User: A tryptophan stands out in a loop of my target, a hydrogenase maturation protease from Chloroflexota. I have a helical minibinder to go with it.

Target: MTLPAPARDVLILGIGNPLMGDDGVGIRAAEALARSELPEGVTVQEAGLPGWGLPSWLEGRSRVILVDAVQMDAAPGAWKRFRFGDLRLALEDSSLSLHAPGLACGLALTEALNLLPEDLTLYGVQPAQIAAGEGLSAEVSACLPELVQTILSDL

Starting binder: QSPRDAAAIFILKAVDFIEELEDRDFDINNEEDVEDAAEQFDSYFRTDEGIDFFTSNGGNSDDAKEYIEDLKDLFKLLVRLFRERRRRR

The two are predicted to dock like this:
Amino acid sequence: MTLPAPARDVLILGIGNPLMGDDGVGIRAAEALARSELPEGVTVQEAGLPGWGLPSWLEGRSRVILVDAVQMDAAPGAWKRFRFGDLRLALEDSSLSLHAPGLACGLALTEALNLLPEDLTLYGVQPAQIAAGEGLSAEVSACLPELVQTILSDL
Amino acid sequence: QSPRDAAAIFILKAVDFIEELEDRDFDINNEEDVEDAAEQFDSYFRTDEGIDFFTSNGGNSDDAKEYIEDLKDLFKLLVRLFRERRRRR
């Protein structure tokens, strides 16, 4: 006897280093999402800094949502949703920057290997400060409730 | 100089490296052989020869340290993909 396939098949992946101030925002968002009521078929995981290992997280997934800190010349705590195509273009023209040696290398490898999910989205949060120390800045911490609710409503 | 250029260089070298190892009793299905090869692949890019290979194939020497970090995961992934492709033949 086989249970019906879930209506959703979504991986939400928190990216970042929680020991480096606001670089932990993706991890903190994943923690908050994991405590939320999630629809069937939604998995939340913390990947930390996957680097060249990112394709192993993404392979075989139809939909992936990434959450990470992004330098995008915005007010601290501002956040934006990027579909992969728009993200790739913004990275190529340097209008935004991901924290190295991180997500950009893994995304490039995943694309080169033709392993990208059909639906890949990044929620990027503008940090106030990335520096040694646990804990989010007040500005970035304040964005989490709305960010989490927006991600949940997009599921 | 870009992450895409770095990925292409590492894929190129990994393919050549696997082919060379298979000429010398490497078993792509043996987990210990794969782990040893991954260690060798990662170590190669930390040598002057490996850095020269990276830059000679279009890599940016200023960014080499950033892109040459922790290549074992990349190599193991490529080995797995090669195994899967061969099973379909």

What surrounds that tryptophan?

Expert: The target's W52 sits between G51 and G53, close to L49 and P50. The site also includes a largely nonpolar helix carrying P101, C105, A108, L109 and L113, and charged residues such as E59, R88 and E92. All structures and binding effects here are model predictions, not experimental findings. The starting binder has no dependable predicted position on the target, and it serves as the first running best.

User: Does R83Y hurt or help binding?

Expert: It is predicted to help greatly, and this mutant becomes the running best. The binder now settles on the target, yet Y83, in its fifth helix, makes no lasting contact there. The contacts don't explain the gain, so the effect may be indirect.

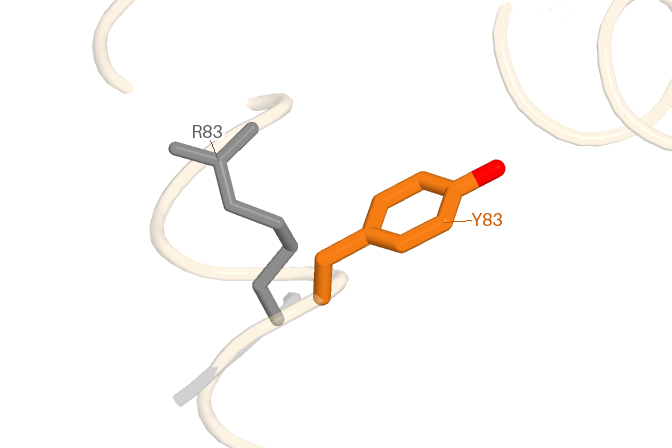
R83Y has no target residue near enough to draw; close-ups show old side chains in gray, new ones in orange and target residues in blue. Only one of the repeated predictions is pictured each time, with dashes for its possible hydrogen bonds; some don't hold up in repeat predictions, and the text doesn't count them.

User: Is complex formation favoured or disfavoured by D23G, T47S and R85Y together?

Expert: Strongly disfavoured in the prediction, so the running best stands. Binder residues D23, in the first helix, and T47, in a loop, have no steady contacts to lose, while R85, in the fifth helix, only grazes the target's L113. The mutant has no reliable placement. Glycine can weaken a helix, but no single mutation can be blamed.

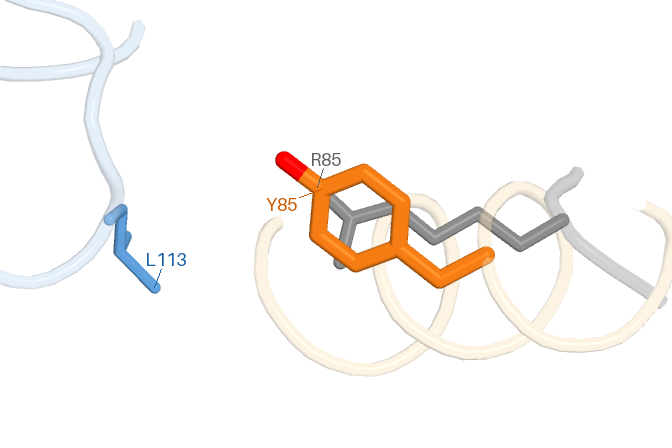
R85Y is shown beside the target's L113.

User: Is F10Q with R85Y favourable or unfavourable?

Expert: Very unfavourable, as modelled, and neither is kept. The binder's F10, in the first helix, rests against the target's W52, and R85 brushes L113. With both replaced, the binder finds no definite position. Polar glutamine is plausibly a poor substitute for an aromatic ring against tryptophan, though R85Y also accompanies the previous loss.

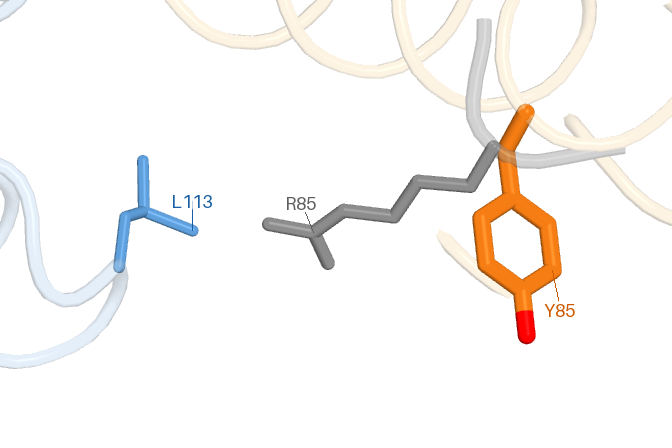
R85Y is shown near the target's L113, with the mutant laid onto the earlier design's pose.

User: Would F10Q with F54L make the binder worse or better?

Expert: Much worse, by prediction, so the running best stays. F54, in the binder's third helix, has no steady target contact, whereas F10 lies against W52. The placement again becomes uncertain. Losing the F10 ring is a reasonable suspect, although a smaller residue at 54 could also disturb the binder's fold.

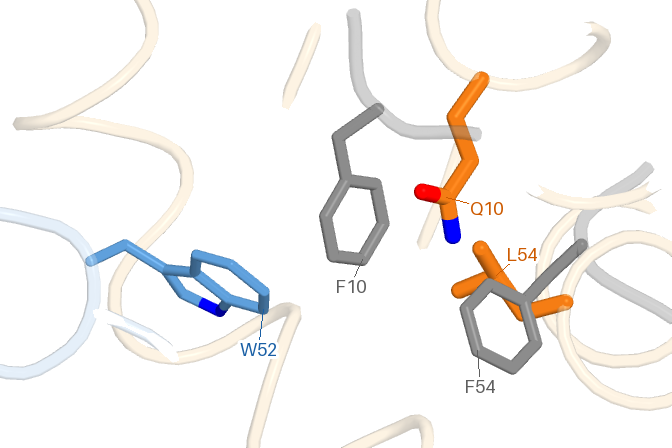
F10Q and F54L are shown with the target's W52, the mutant laid onto the earlier design's pose.

User: Do D70G and L74A hurt or help?

Expert: They are predicted to help, and both enter the running best. D70, in the loop before the binder's fifth helix, only skims W52, while G70 makes a backbone-to-backbone hydrogen bond with the target's G53. Within that helix, L74 touches W52 and L109, and the smaller A74 keeps just W52.

Elsewhere in the binder, E69 gains a backbone hydrogen bond with W52, F10 reaches L109, A7 moves from W52 to A108, and L77 leaves L113. Trimming side chains may let the two backbones come close enough to pair, but the mutations share the credit.

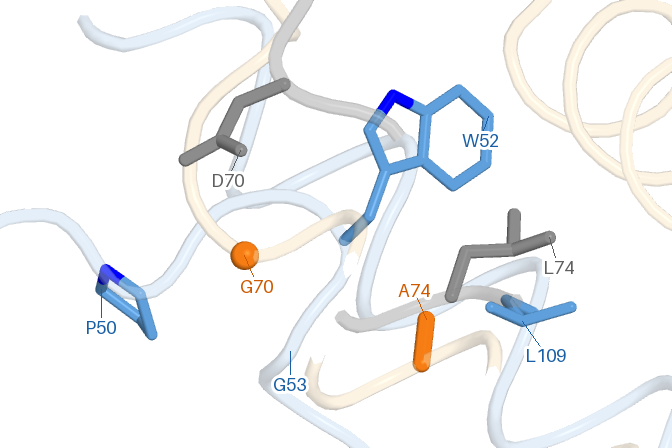
L74A and D70G are shown with the target's P50, W52, G53 and L109.

User: On this new background, is the complex favoured or disfavoured by F10Q and R85Y?

Expert: The model strongly disfavours it, and the pair is dropped. F10 now touches both W52 and L109 of the target, while R85 has no steady contact. The mutant cannot be placed with confidence, which points more towards the loss of F10's nonpolar contacts.

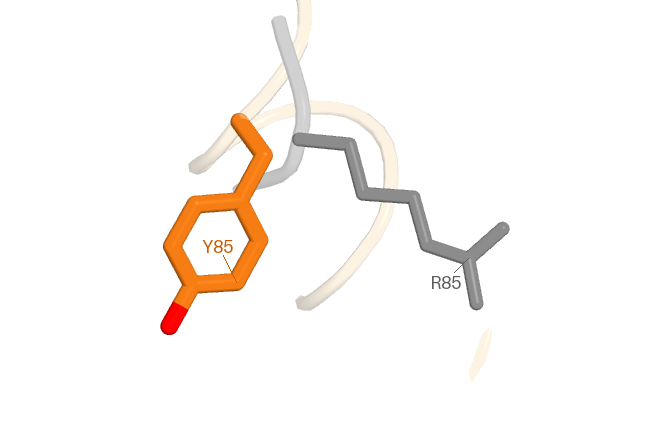
R85Y is shown with the mutant laid onto the earlier design's pose, and no target residue is near enough to draw.

User: Are R4E and F10Q favourable or unfavourable?

Expert: Highly unfavourable in the prediction, leaving the running best unchanged. R4, in the binder's first helix, lightly touches the target's E92 and A108, and the mutant has no dependable pose. Glutamate could repel E92, but F10Q also removes the ring against W52 and L109, so the effects can't be separated.

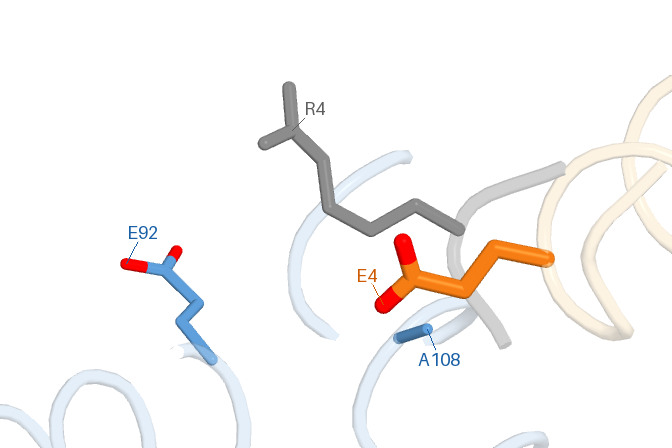
R4E is shown with the target's E92 and A108, the mutant laid onto the earlier design's pose.

User: Would F10Q with Y67F be worse or better?

Expert: Far worse, as computed, so neither carries forward. Y67, in the binder's fourth helix, has a backbone hydrogen bond to W52 and lies against the target's P101, G102 and C105. The mutant has no settled position. Phenylalanine removes only a hydroxyl, so suspicion falls again on F10Q, although it never appears alone.

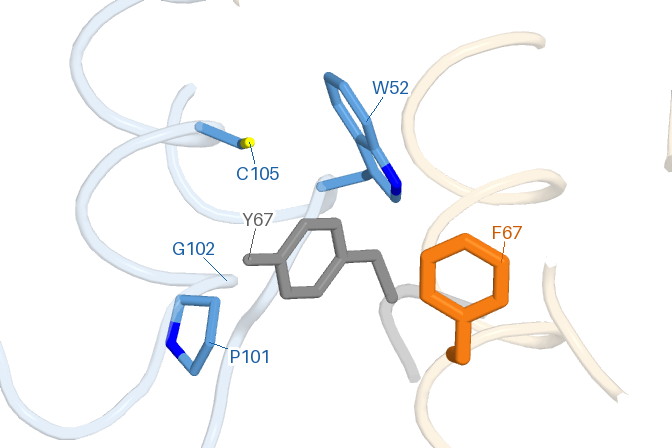
Y67F is shown with the target's W52, P101, G102 and C105, the mutant laid onto the earlier design's pose.

User: Do A6L, S61P and L71S hurt or help?

Expert: The prediction is that they help, and all three join the running best. In the binder's first helix, A6 touches W52, whereas the longer L6 meets C105 instead. Loop position 61 has no steady target contact as serine or proline. At the start of the fifth helix, L71 rests on W52, which S71 merely brushes. The new nonpolar contact or a stiffer loop might outweigh that loss, but neither is isolated.

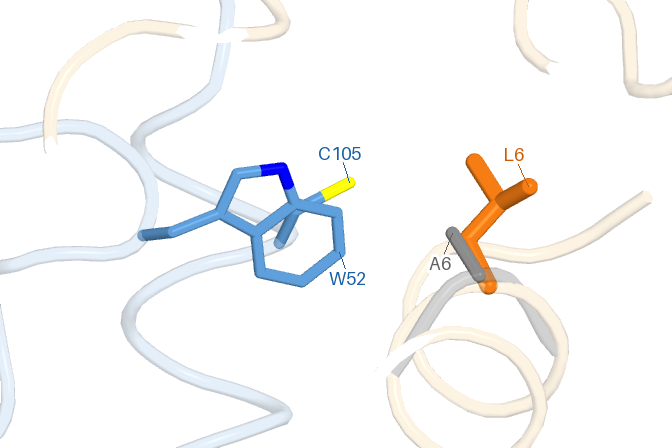
A6L is shown with the target's W52 and C105.

User: Is complex formation favoured or disfavoured by D63N, E69M and G70Y?

Expert: Disfavoured in the model, so the running best holds. All three are in binder loops. N63 loses the contact D63 makes with the target's P101. M69 keeps the backbone bond with W52 but gives up L49. Y70 leans on P50 and lacks glycine's backbone bond with G53. The binder's I11 gains L113 and its F54 gains W52, apparently without making up for these losses.

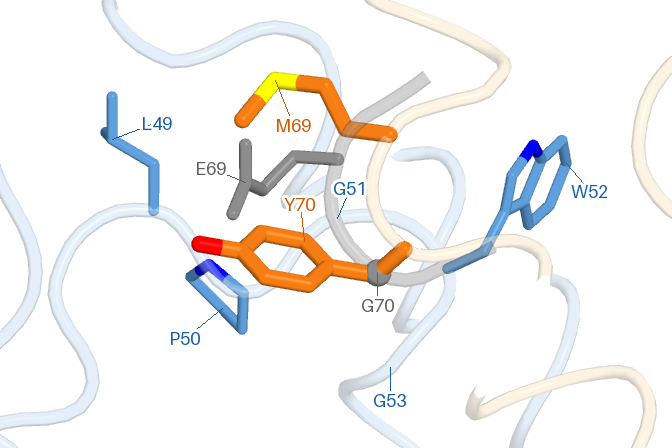
E69M and G70Y are shown with the target's L49, P50, G51, W52 and G53.

User: Are E19L and E69F favourable or unfavourable?

Expert: Favourable, by prediction, and this mutant is the new running best. Position 19, in the binder's first helix, has no steady target contact before or after. F69 keeps both the L49 contact and the backbone bond with W52, and the binder's F54 now reaches W52. A ring probably suits the target's nonpolar L49 better than a charged glutamate, though E19L may contribute indirectly.

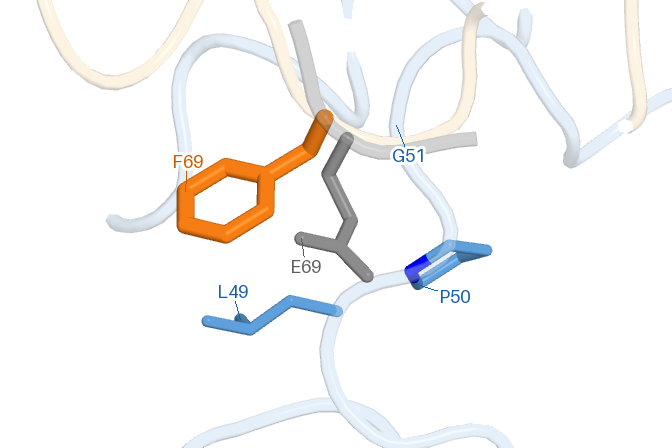
E69F is shown with the target's L49, P50 and G51.

User: Would S71L, R85Y and R89Q make it worse or better?

Expert: Better, as modelled, and all three are carried forward. Restoring leucine at 71 turns a glancing touch on W52 into nonpolar packing, a plausible source of the gain. Y85 loses R85's hydrogen bond to the backbone of the target's L113, and the terminal position 89 has no steady contact either way. The binder's P3 and L6 both leave C105. R85Y is evidently tolerable here, which strengthens the case against F10Q in their earlier pairings.

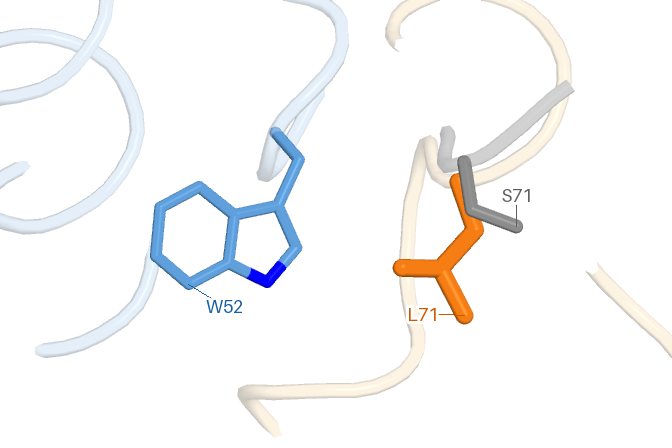
S71L is shown with the target's W52.

User: Does L71I hurt or help?

Expert: Neither: predicted binding is about the same, and the running best keeps leucine. Isoleucine branches nearer the backbone and only skims the target's W52, so close packing at this position seems dispensable.

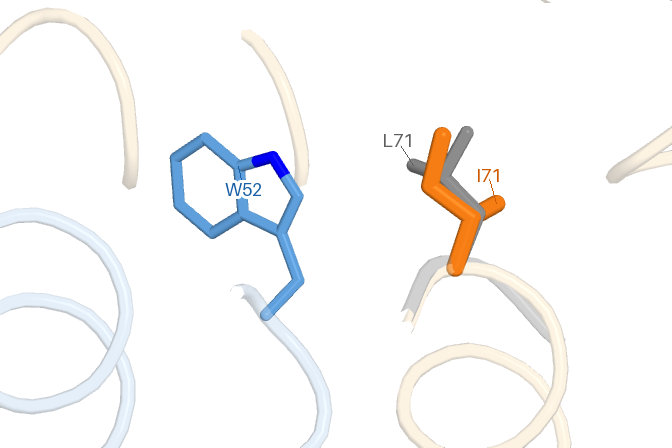
L71I is shown with the target's W52.

User: Is the complex favoured or disfavoured by G70V?

Expert: Heavily disfavoured in the prediction, so glycine stays. V70 makes only faint contacts along the target's loop from L49 to G53. The backbone bond with G53 disappears, as does the neighbouring one between the binder's F69 and W52. P3 and L6 regain C105, to little avail. A branched side chain probably obstructs the close backbone approach that glycine allows.

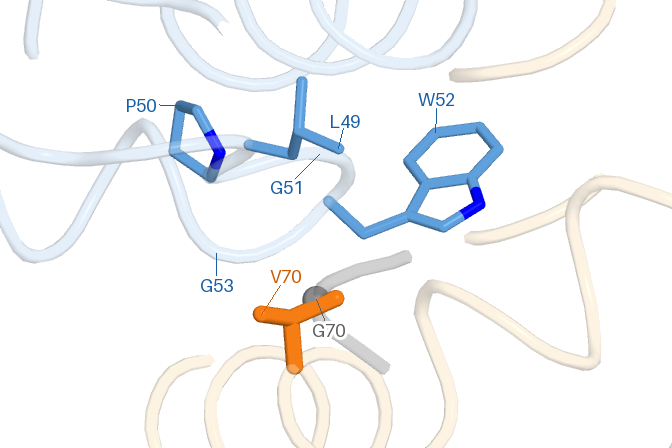
G70V is shown with the target's L49, P50, G51, W52 and G53.

User: Are D63Y and L71H favourable or unfavourable?

Expert: Unfavourable, as computed, and neither is adopted. The binder's D63 hydrogen-bonds to the target's H99 and touches P101, while Y63 lies against both without that bond. H71 keeps leucine's contact with W52. Elsewhere, P3 and L6 gain C105 and Y67 gains P101. The lost hydrogen bond or the more polar residue at 71 could be responsible.

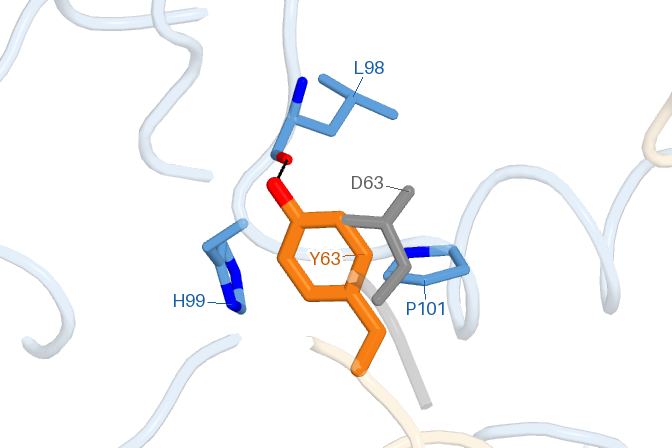
D63Y is shown with the target's L98, H99 and P101.

User: Would G70Q be worse or better?

Expert: It is predicted to be much worse, so the running best is unchanged. Q70 rests on the target's P50 but loses the backbone bond with G53. The binder's Y67 also leaves C105, while P3 gains it. Tyrosine, valine and glutamine all lose the G53 bond, and the original aspartate lacks it too, suggesting that this geometry leaves little room for a side chain.

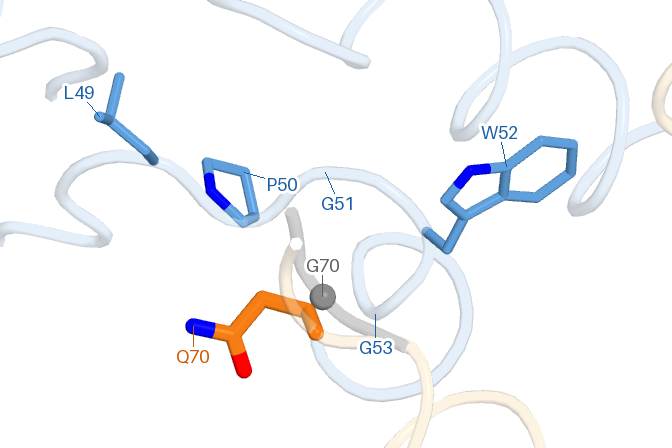
G70Q is shown with the target's L49, P50, G51, W52 and G53.

User: Which design is best overall?

Expert: The running best, which carries A6L, E19L, S61P, E69F, D70G, L74A, R83Y, R85Y and R89Q. Its predicted binding is far better than the start's, and its interface is modelled with confidence.

Final binder: QSPRDLAAIFILKAVDFILELEDRDFDINNEEDVEDAAEQFDSYFRTDEGIDFFTSNGGNPDDAKEYIFGLKDAFKLLVRLFYEYRRRQ

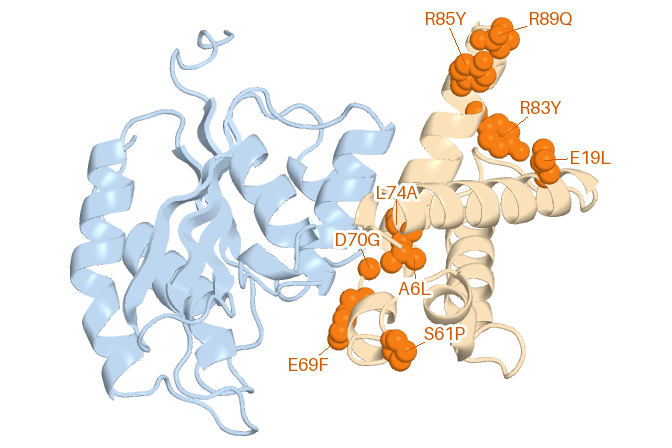
The final complex shows the target in pale blue, the binder in pale orange and the side chains that differ from the start as orange spheres.

User: What does this target want from a binder?

Expert: The predictions favour a nonpolar pocket around the target's W52, supplied here by the binder's F10, F54, L71 and small A74, with a backbone hydrogen bond from Y67. Position 71 has some latitude, since isoleucine does about as well as leucine. Beside that pocket, they favour backbone pairing of binder residues 69 and 70 with W52 and G53, with phenylalanine at 69 against L49 and glycine at 70.

Nonpolar side chains also cover the target's helix: the binder's P3 meets A104, Y67 meets C105, A7, F10 and I11 meet L109, and L78 and L81 meet L113. Around the edges, binder residues R4 and R80 form salt bridges with E92 and E59, and D63 hydrogen-bonds to H99, although R4 also sits near the like-charged R88. Y83 is worth keeping despite having no steady contact.

Above all, the predictions argue against replacing glycine at 70. On evidence from combined mutations only, they also discourage polar glutamine at 10 and giving up aspartate at 63.